Scientist: What surface does the binder cover on this target, a PLAT domain-containing protein from Orbiliaceae?

Colleague: Mostly strands, with some adjoining loops. Exposed aromatic side chains lie among polar groups and a few charges. The structures and binding changes we discuss all come from computational prediction, not measurement.

Scientist: The target sequence is: MASAFSITITIKNDADFPLTFTGYGGQAGSDFETYPPQVISEHSSETFKETLEEIKNSTEGNASWNMLDQENFDFVDLKLVWLSGEQPLFKAEITGDENGKYELTSTVDGSTKVNVTVTLSKK

The starting antibody Fv is: VH: QVHLVQSGSELKKPGASVKVSCKASGYNIKQLIIKWVRQAPGQGLEWMGWINSMDGEPAYAQGFTGRFVFSLDTSVDTAFLEISSLKTEDTGIYYCATNDFSEFGGGGFDFALLDVWGRGTLVTVSS VL: QSVLTQPPSASGTPGQSVNISCSGSSSDTRIPGVYWYQQLPGTAPKLLIYRSNKRPSGVPDRFSGSKSDTSASLAISGLRSEDEADYYCATTGLDGLSLLFGGGTKLTVL

In silico complex, binder last:
């Protein structure tokens, strides 16, 4: 049985509006054990996981969600970018948020089995 | 660049079924959310719903939760709309649409953004 | 649930400016973000404006959009005969998972 790398990503939406999945990109159409969530409800968390077969050195992925802040009439885009494999990388950013009302934090643990928590919060 | 290629016109009788195809090229369909829009003759645009091509889960707008089925065959990068028990009021043009990741960056800006459209499939239902 | 209202028709002469309005159907209806689609005769719709005032690549700057809390406007300056088309406004549904279309405006260039 081949060794596997994995990345498990938990997104905490501590904002007052839902995040809605807008798409998955990159070259890594690899095996999701759990798919990126279609919706992350306000004040809720969702988790997804991608695995990578040992025969690949690495694969990259990205996923994004959009929040419509109905209070400020503002779009907040959450974008995640990762590289799975022997030298894993993870980045998260928000764009939009023209009113500057939100902040993003993340933690990344592990090496071959990476665990990520990303938190979107109202300032 | 994403291109959506739709199947040709269909002429059907009431009570029949029709299956419209929407083939994605330039992208793996698994990276897309395919949206469906109807336009009755001489009428405006009507949102029907969507299917997330990654997990195959469809969602339907109100009024489309019965005879309308969205599905996929990801092995040939194709989405489908099937309409059963056709009625004459189903006559119209059926569009598939999505967003182009390369234009707006991976994932797009909004779930409901429709920046890439198929040419439409005319379905005519007459006795 | 709100419905978007557009005038059924609009007209202008070549070289002039025209505005096409789009509003919620009731006094309480907020419009979170507005999209404009151009549909030339016999063709699929084409995205013209997104998020109220942004243009996709390839859309000329003579097309512009604006928005207030309850209404939006598409402005076309330097009107040309090829601008004769149907124009639809749209907004996101309250759940962020749907697109609600206006009834459309037929623009005639005289």
């Amino acid at each position: 049985m081949a060794s596997a790398f994995s990345i498990t990503i938990t997104i905490k939406n501590d904002a007052d509006f839902p995040l809605t999945f807008t798409g998955y990109g990159g070259q890594a159409g690899s095996d999701f054990e759990t798919y990126p969530p279609q919706v992350i409800s306000e004040h809720s968390s969702e988790t997804f996981k991608e695995t990578l077969e040992e025969i690949k050195n690495s694969t990259e992925g990205n996923a994004s969600w959009n929040m419509l802040d109905q209070e400020n009439f503002d779009f907040v885009d959450l974008k995640l970018v990762w590289l799975s494999g022997e030298q894993p990388l993870f980045k998260a950013e928000i764009t939009g948020d023209e009113n500057g009302k939100y902040e993003l934090t993340s933690t990344v643990d592990g090496s071959t089995k990476v665990n990520v928590t990303v938190t979107l919060s109202k300032k | 660049q994403v291109h959506l290629v739709q199947s040709g016109s269909e002429l059907k009788k009431p009570g029949a079924s029709v299956k419209v195809s929407c083939k994605a090229s330039g992208y793996n369909i698994k990276q897309l959310i395919i949206k469906w829009v109807r336009q009755a003759p001489g009428q405006g645009l009507e949102w029907m719903g969507w299917i997330n091509s990654m997990d195959g889960e469809p969602a339907y707008a109100q009024g489309f939760t019965g005879r309308f089925v969205f599905s996929l065959d990801t092995s040939v990068d194709t989405a489908f709309l099937e309409i059963s028990s056709l009625k004459t009021e189903d006559t119209g043009i059926y569009y598939c649409a999505t967003n182009d990741f390369s234009e707006f960056g991976g994932g797009g800006f909004d779930f409901a953004l429709l920046d890439v459209w198929g040419r439409g499939t005319l379905v005519t239902v007459s006795s | 649930q709100s419905v978007l209202t557009q005038p059924p028709s609009a007209s202008g002469t070549p070289g002039q400016s025209v505005n096409i309005s789009c509003s919620g159907s009731s006094s309480d209806t907020r419009i979170p973000g507005v999209y404009w689609y151009q549909q030339l005769p016999g063709t699929a719709p084409k995205l013209l404006i997104y998020r109220s005032n942004k243009r996709p690549s390839g859309v000329p700057d003579r097309f512009s959009g604006s928005k207030s809390d309850t209404s939006a406007s598409l402005a076309i300056s330097g009107l040309r005969s090829e601008d004769e088309a149907d124009y639809y406004c749209a907004t996101t549904g309250l759940d962020g998972l749907s697109l609600l279309f206006g009834g459309g405006t037929k623009l005639t260039v005289l």

HC and LC mark the binder's heavy and light chains, each numbered sequentially. In the first trial, which way does LC T92→I/G96→Q shift affinity?

Colleague: Sharply upward, by prediction. In CDR-L3, T92 has no steady contact, whereas isoleucine packs against target F75. LC G96 only grazes target T20, but glutamine hydrogen-bonds to it and to the target's L68 backbone, while packing on T20, M67 and L68. Both seem to fill unused space, though their shares cannot be separated. This design becomes the incumbent, the best so far, on which the next trial builds.

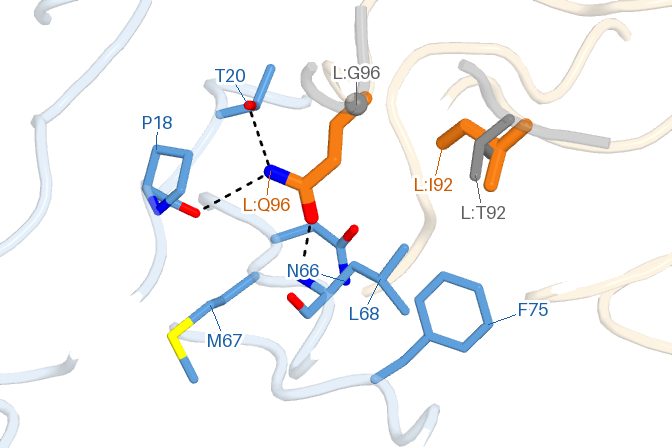
LC T92→I/G96→Q near target T20, M67, L68 and F75, with old side chains gray, new ones orange and target residues blue. Each close-up shows one of several predicted models, with close polar atoms joined by dashes; some don't hold up in repeat predictions, and the text doesn't count them.

Scientist: Will the target be bound less tightly after HC Q31→N/D55→L?

Colleague: No, more tightly, the prediction says. In CDR-H1, the shorter N31 still packs on target Y24 but gives up a hydrogen bond to the G26 backbone, while HC Y27 gains one to the target's Y24 backbone. In CDR-H2, leucine replaces aspartate against target Y35, and a nonpolar group may suit that ring better. Neither mutation can be credited alone, and both carry forward.

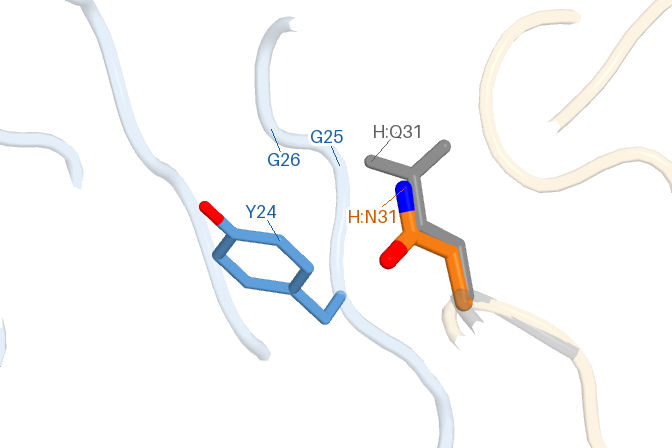
HC Q31→N beside target Y24, G25 and G26.

Scientist: How does HC N31→Q/LC Q96→G alter recognition?

Colleague: Predicted recognition worsens greatly. Both are reversions. HC residue 31 packs on target Y24 either way, although HC Y27 loses its bond. In the incumbent, LC Q96 bonds to the backbone of target P18 and L68 and packs on T20, M67 and L68; glycine leaves only a faint touch on T20. That looks like the larger loss, but the pairing prevents proof. The incumbent stays.

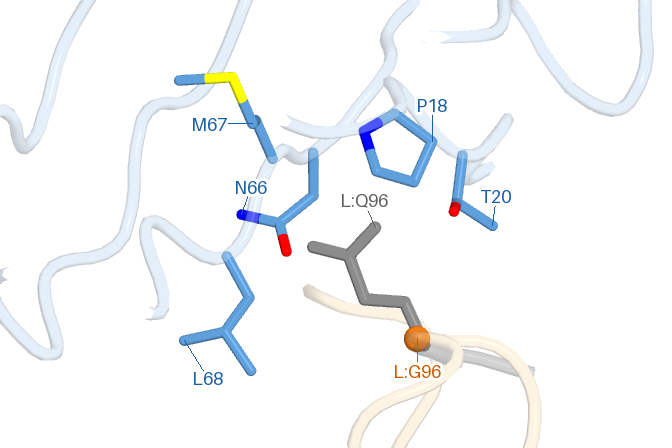
LC Q96→G near target P18, T20, M67 and L68.

Scientist: Does LC R51→F hurt binding?

Colleague: Yes, badly, as modelled, so it is dropped. This CDR-L2 arginine packs on target F75 and forms a salt bridge with D77. Phenylalanine cannot pair with that acid, a plausible cause, but the variant has no reliable pose from which to read new contacts.

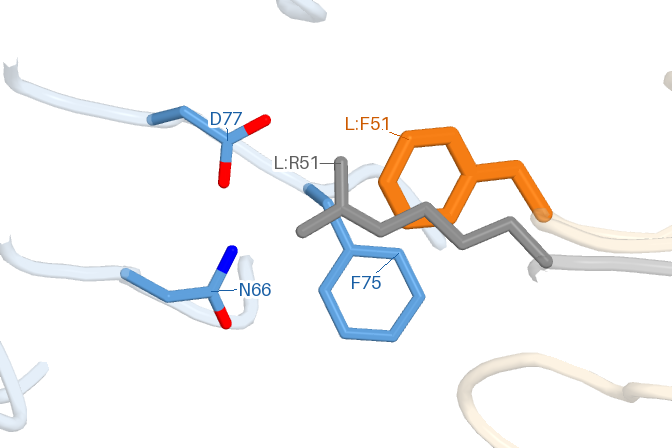
LC R51→F with target F75 and D77.

Scientist: Where do you expect LC Q96→L to move affinity?

Colleague: Far downward, so glutamine stays. Leucine still packs on target T20, M67 and L68, and adds N66, but cannot hydrogen-bond to the P18 and L68 backbone. HC N52 also loses its bond to target Q38. I infer that filling this site is not enough, and the polar amide matters.

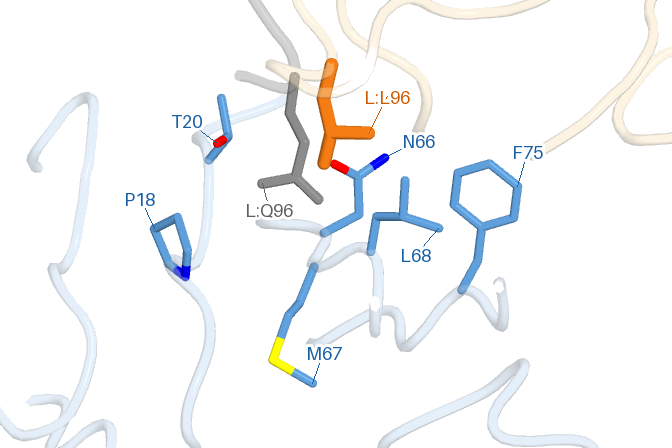
LC Q96→L among target P18, T20, N66, M67 and L68.

Scientist: Is the grip looser with HC N28→W?

Colleague: No, it is predicted to be tighter. This CDR-H1 asparagine has no steady partner, while tryptophan packs against Q27 in a target loop. The broad ring probably extends the interface. Elsewhere, HC I33 picks up target F21 and LC K54 forms a salt bridge with target E98. This becomes the incumbent.

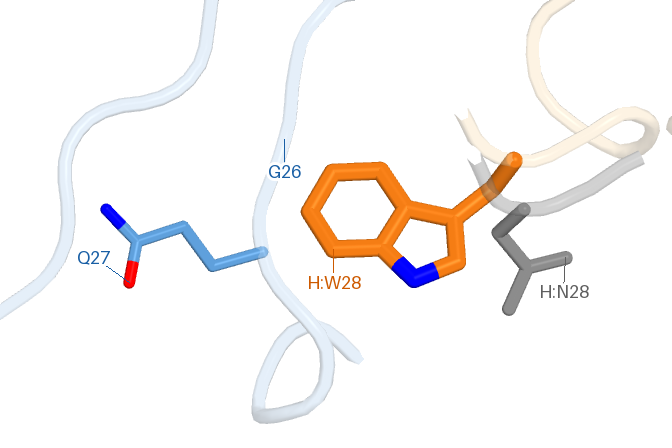
HC N28→W beside target G26 and Q27.

Scientist: What does HC L55→T/N99→H do to recognition?

Colleague: It is about unchanged in the prediction. Threonine packs on target Y35, as leucine does. In CDR-H3, N99 merely brushes target T22, and histidine has no steady contact. HC M54 gains contacts while HC Y27, LC K54 and LC L94 lose polar ones, so the changes may offset each other. The incumbent holds.

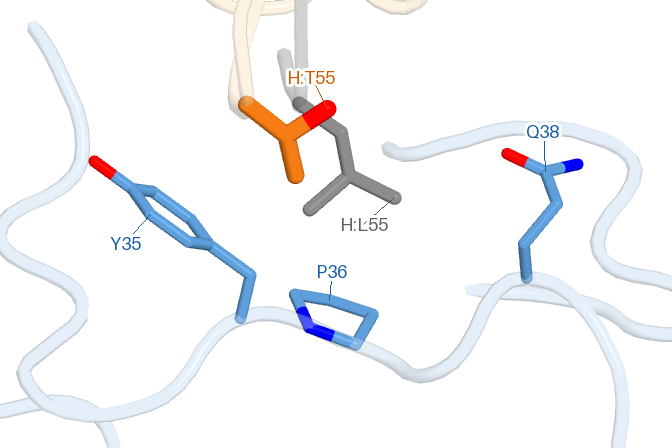
HC L55→T near target Y35, P36 and Q38.

Scientist: Is HC F111→K/LC Y35→A harmful to binding?

Colleague: Yes, the predicted harm is large, and neither is kept. HC F111, in CDR-H3, lightly touches target F21, T22 and Q38; lysine grazes only T22. LC Y35, in CDR-L1, brushes target F75, a touch alanine loses. Such faint contacts hardly explain the drop. The rings may brace the binder's loops, since HC D110, LC K54 and LC L94 also lose contacts.

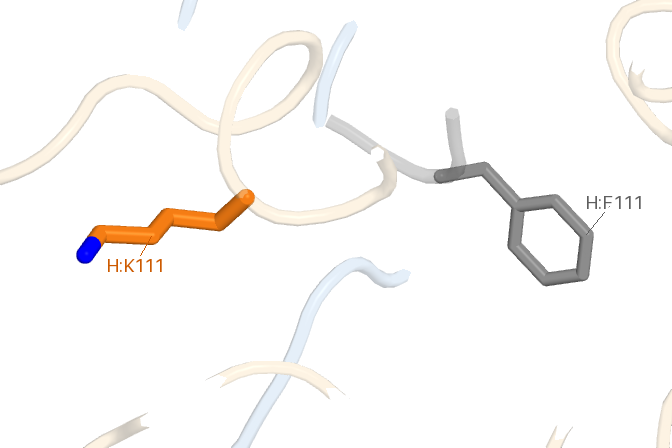
HC F111→K, with the old binder laid onto the new pose and no target residue near enough to draw.

Scientist: Predict the direction of affinity for HC L55→T/F104→W.

Colleague: Neither up nor down; it is likely about the same. Threonine again keeps the contact with target Y35, and neither ring at CDR-H3 position 104 engages the target steadily. Extra bulk seems to earn nothing without a partner. The incumbent remains.

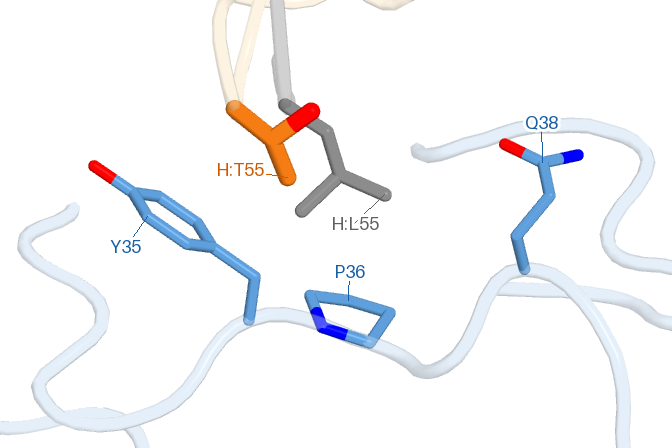
HC L55→T with target Y35, P36 and Q38.

Scientist: Will LC R30→L weaken the hold?

Colleague: Yes, a far weaker hold is expected, so arginine stays. In CDR-L1 it packs on target F73. Its length and positive charge may suit that ring and the nearby acidic E71, but the leucine variant yields no trustworthy pose, leaving the reason uncertain.

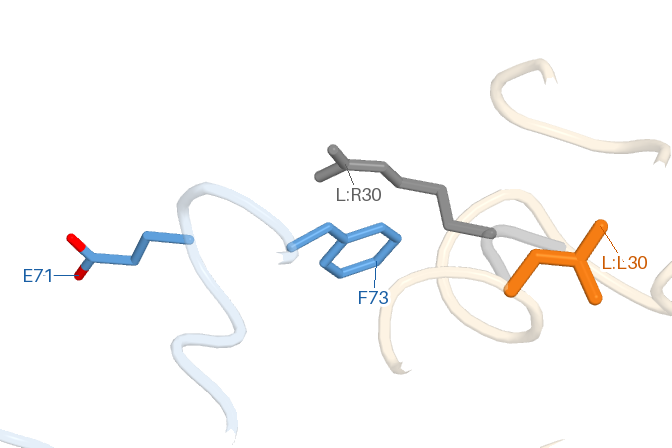
LC R30→L near target E71 and F73, with the variant laid onto the incumbent's pose.

Scientist: How is the target recognised after HC I33→T?

Colleague: Much more poorly, by prediction. This CDR-H1 isoleucine packs on target F21 and T22, while threonine makes no steady contact, and HC L55 shifts from target Y35 to Q38. Threonine is similarly branched but smaller and polar, suggesting that the site needs nonpolar reach. The mutation is discarded.

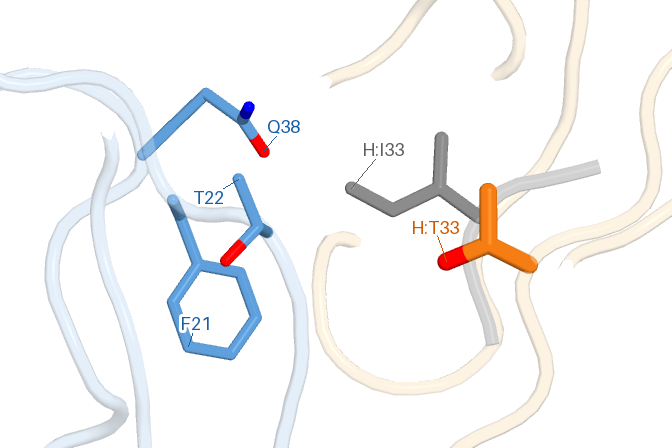
HC I33→T near target F21, T22 and Q38.

Scientist: Does binding suffer with HC L55→T/G105→D?

Colleague: No, modelled binding is essentially unchanged. Threonine still rests on target Y35. In CDR-H3, G105 skims target N62 and K79, and aspartate only skims K79, forming no salt bridge. Apparently a nearby opposite charge is not enough. The incumbent stands.

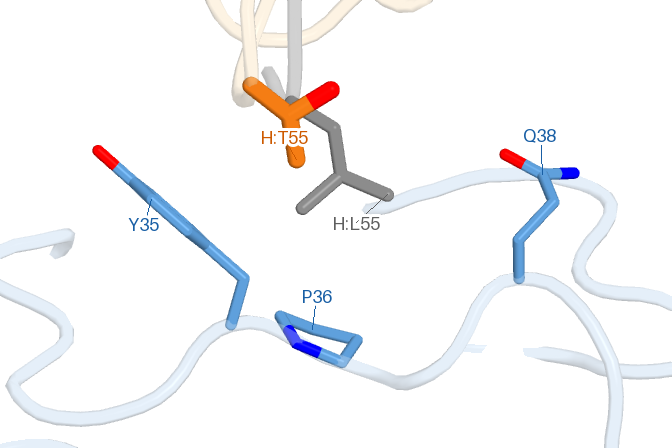
HC L55→T alongside target Y35, P36 and Q38.

Scientist: Which way does affinity go with HC M54→T/F104→I?

Colleague: It likely falls steeply, and the pair is set aside. The flexible CDR-H2 methionine packs among target Y24, F32, Y35 and P36, whereas threonine reaches only Y35. HC residue 104 has no steady contact before or after. Emptying that aromatic cluster is the likelier cause, though it is not isolated.

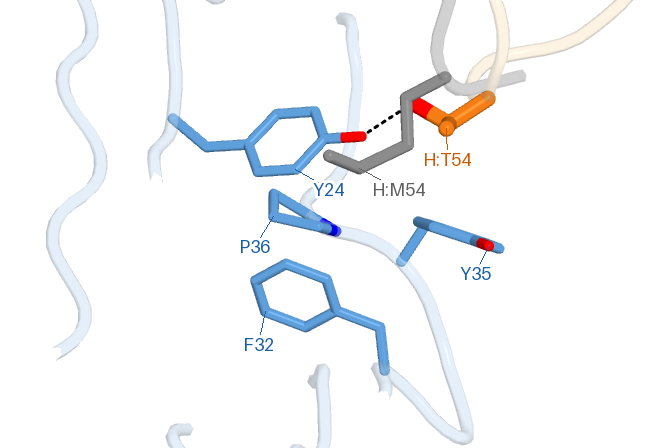
HC M54→T among target Y24, F32, Y35 and P36.

Scientist: Is the target held less tightly after HC I33→N/G108→Q?

Colleague: Yes, much less tightly in the prediction. Asparagine trades isoleucine's packing on target F21 and T22 for a slight touch on T22, echoing the threonine result. CDR-H3 position 108 has no steady contact either way, although replacing glycine could reshape the loop. Neither mutation carries forward.

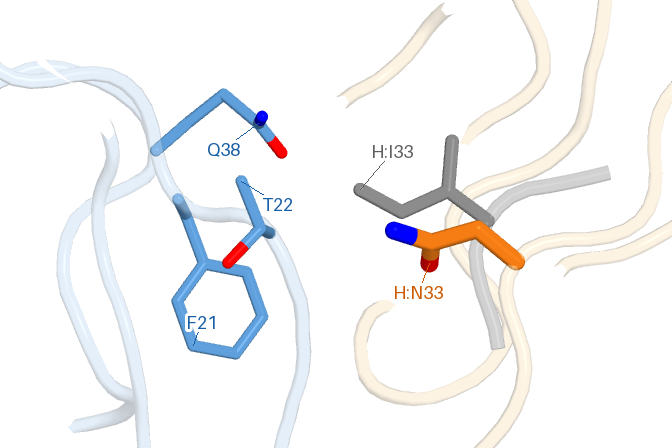
HC I33→N beside target F21, T22 and Q38.

Scientist: How does recognition change with HC I33→A/N52→Q?

Colleague: It is predicted to worsen greatly. Alanine loses the packing on target F21 and T22. In CDR-H2, N52 hydrogen-bonds to target Q38, while the longer glutamine loses that bond and just grazes F21. Either loss could contribute, and the incumbent is unchanged.

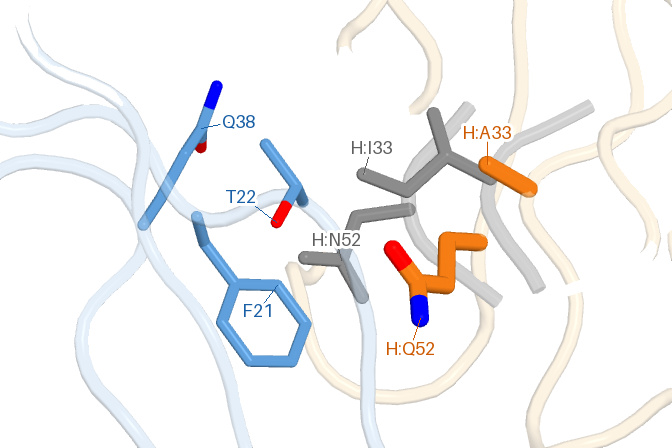
HC I33→A/N52→Q near target F21, T22 and Q38.

Scientist: Which design is best overall?

Colleague: The one carrying HC N28→W/Q31→N/D55→L and LC T92→I/G96→Q. It has a confidently modelled interface and is predicted to bind far better than the start.

Its sequence is: VH: QVHLVQSGSELKKPGASVKVSCKASGYWIKNLIIKWVRQAPGQGLEWMGWINSMLGEPAYAQGFTGRFVFSLDTSVDTAFLEISSLKTEDTGIYYCATNDFSEFGGGGFDFALLDVWGRGTLVTVSS VL: QSVLTQPPSASGTPGQSVNISCSGSSSDTRIPGVYWYQQLPGTAPKLLIYRSNKRPSGVPDRFSGSKSDTSASLAISGLRSEDEADYYCATIGLDQLSLLFGGGTKLTVL

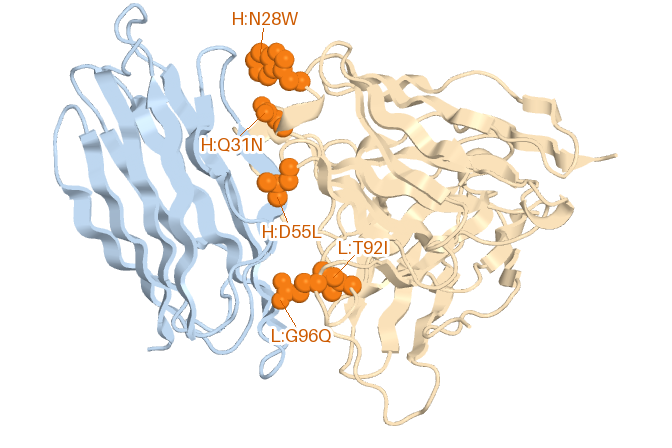
The whole final complex, target pale blue and binder pale orange, with side chains that differ from the start as orange spheres.

Scientist: So what does this target want from a binder?

Colleague: The predictions favor nonpolar packing with well-placed polar groups. On the heavy chain, that means isoleucine at 33 against target F21 and T22, methionine at 54 in the cluster around target Y24 and Y35, and tryptophan at 28 against target Q27. HC 55 appears to accept leucine or threonine. On the light chain, they favor glutamine at 96 to bond with the target backbone, arginine at 51 for target F75 and D77, and arginine at 30 for target F73.

With less certainty, because they change only in pairs, keep LC I92, HC N31, HC N52 and the rings of HC F111 and LC Y35. Avoid smaller or polar residues at HC 33, shortening HC M54, and hydrophobic replacements for LC Q96 or those two arginines. Expect little from bulk or charge that finds no steady partner.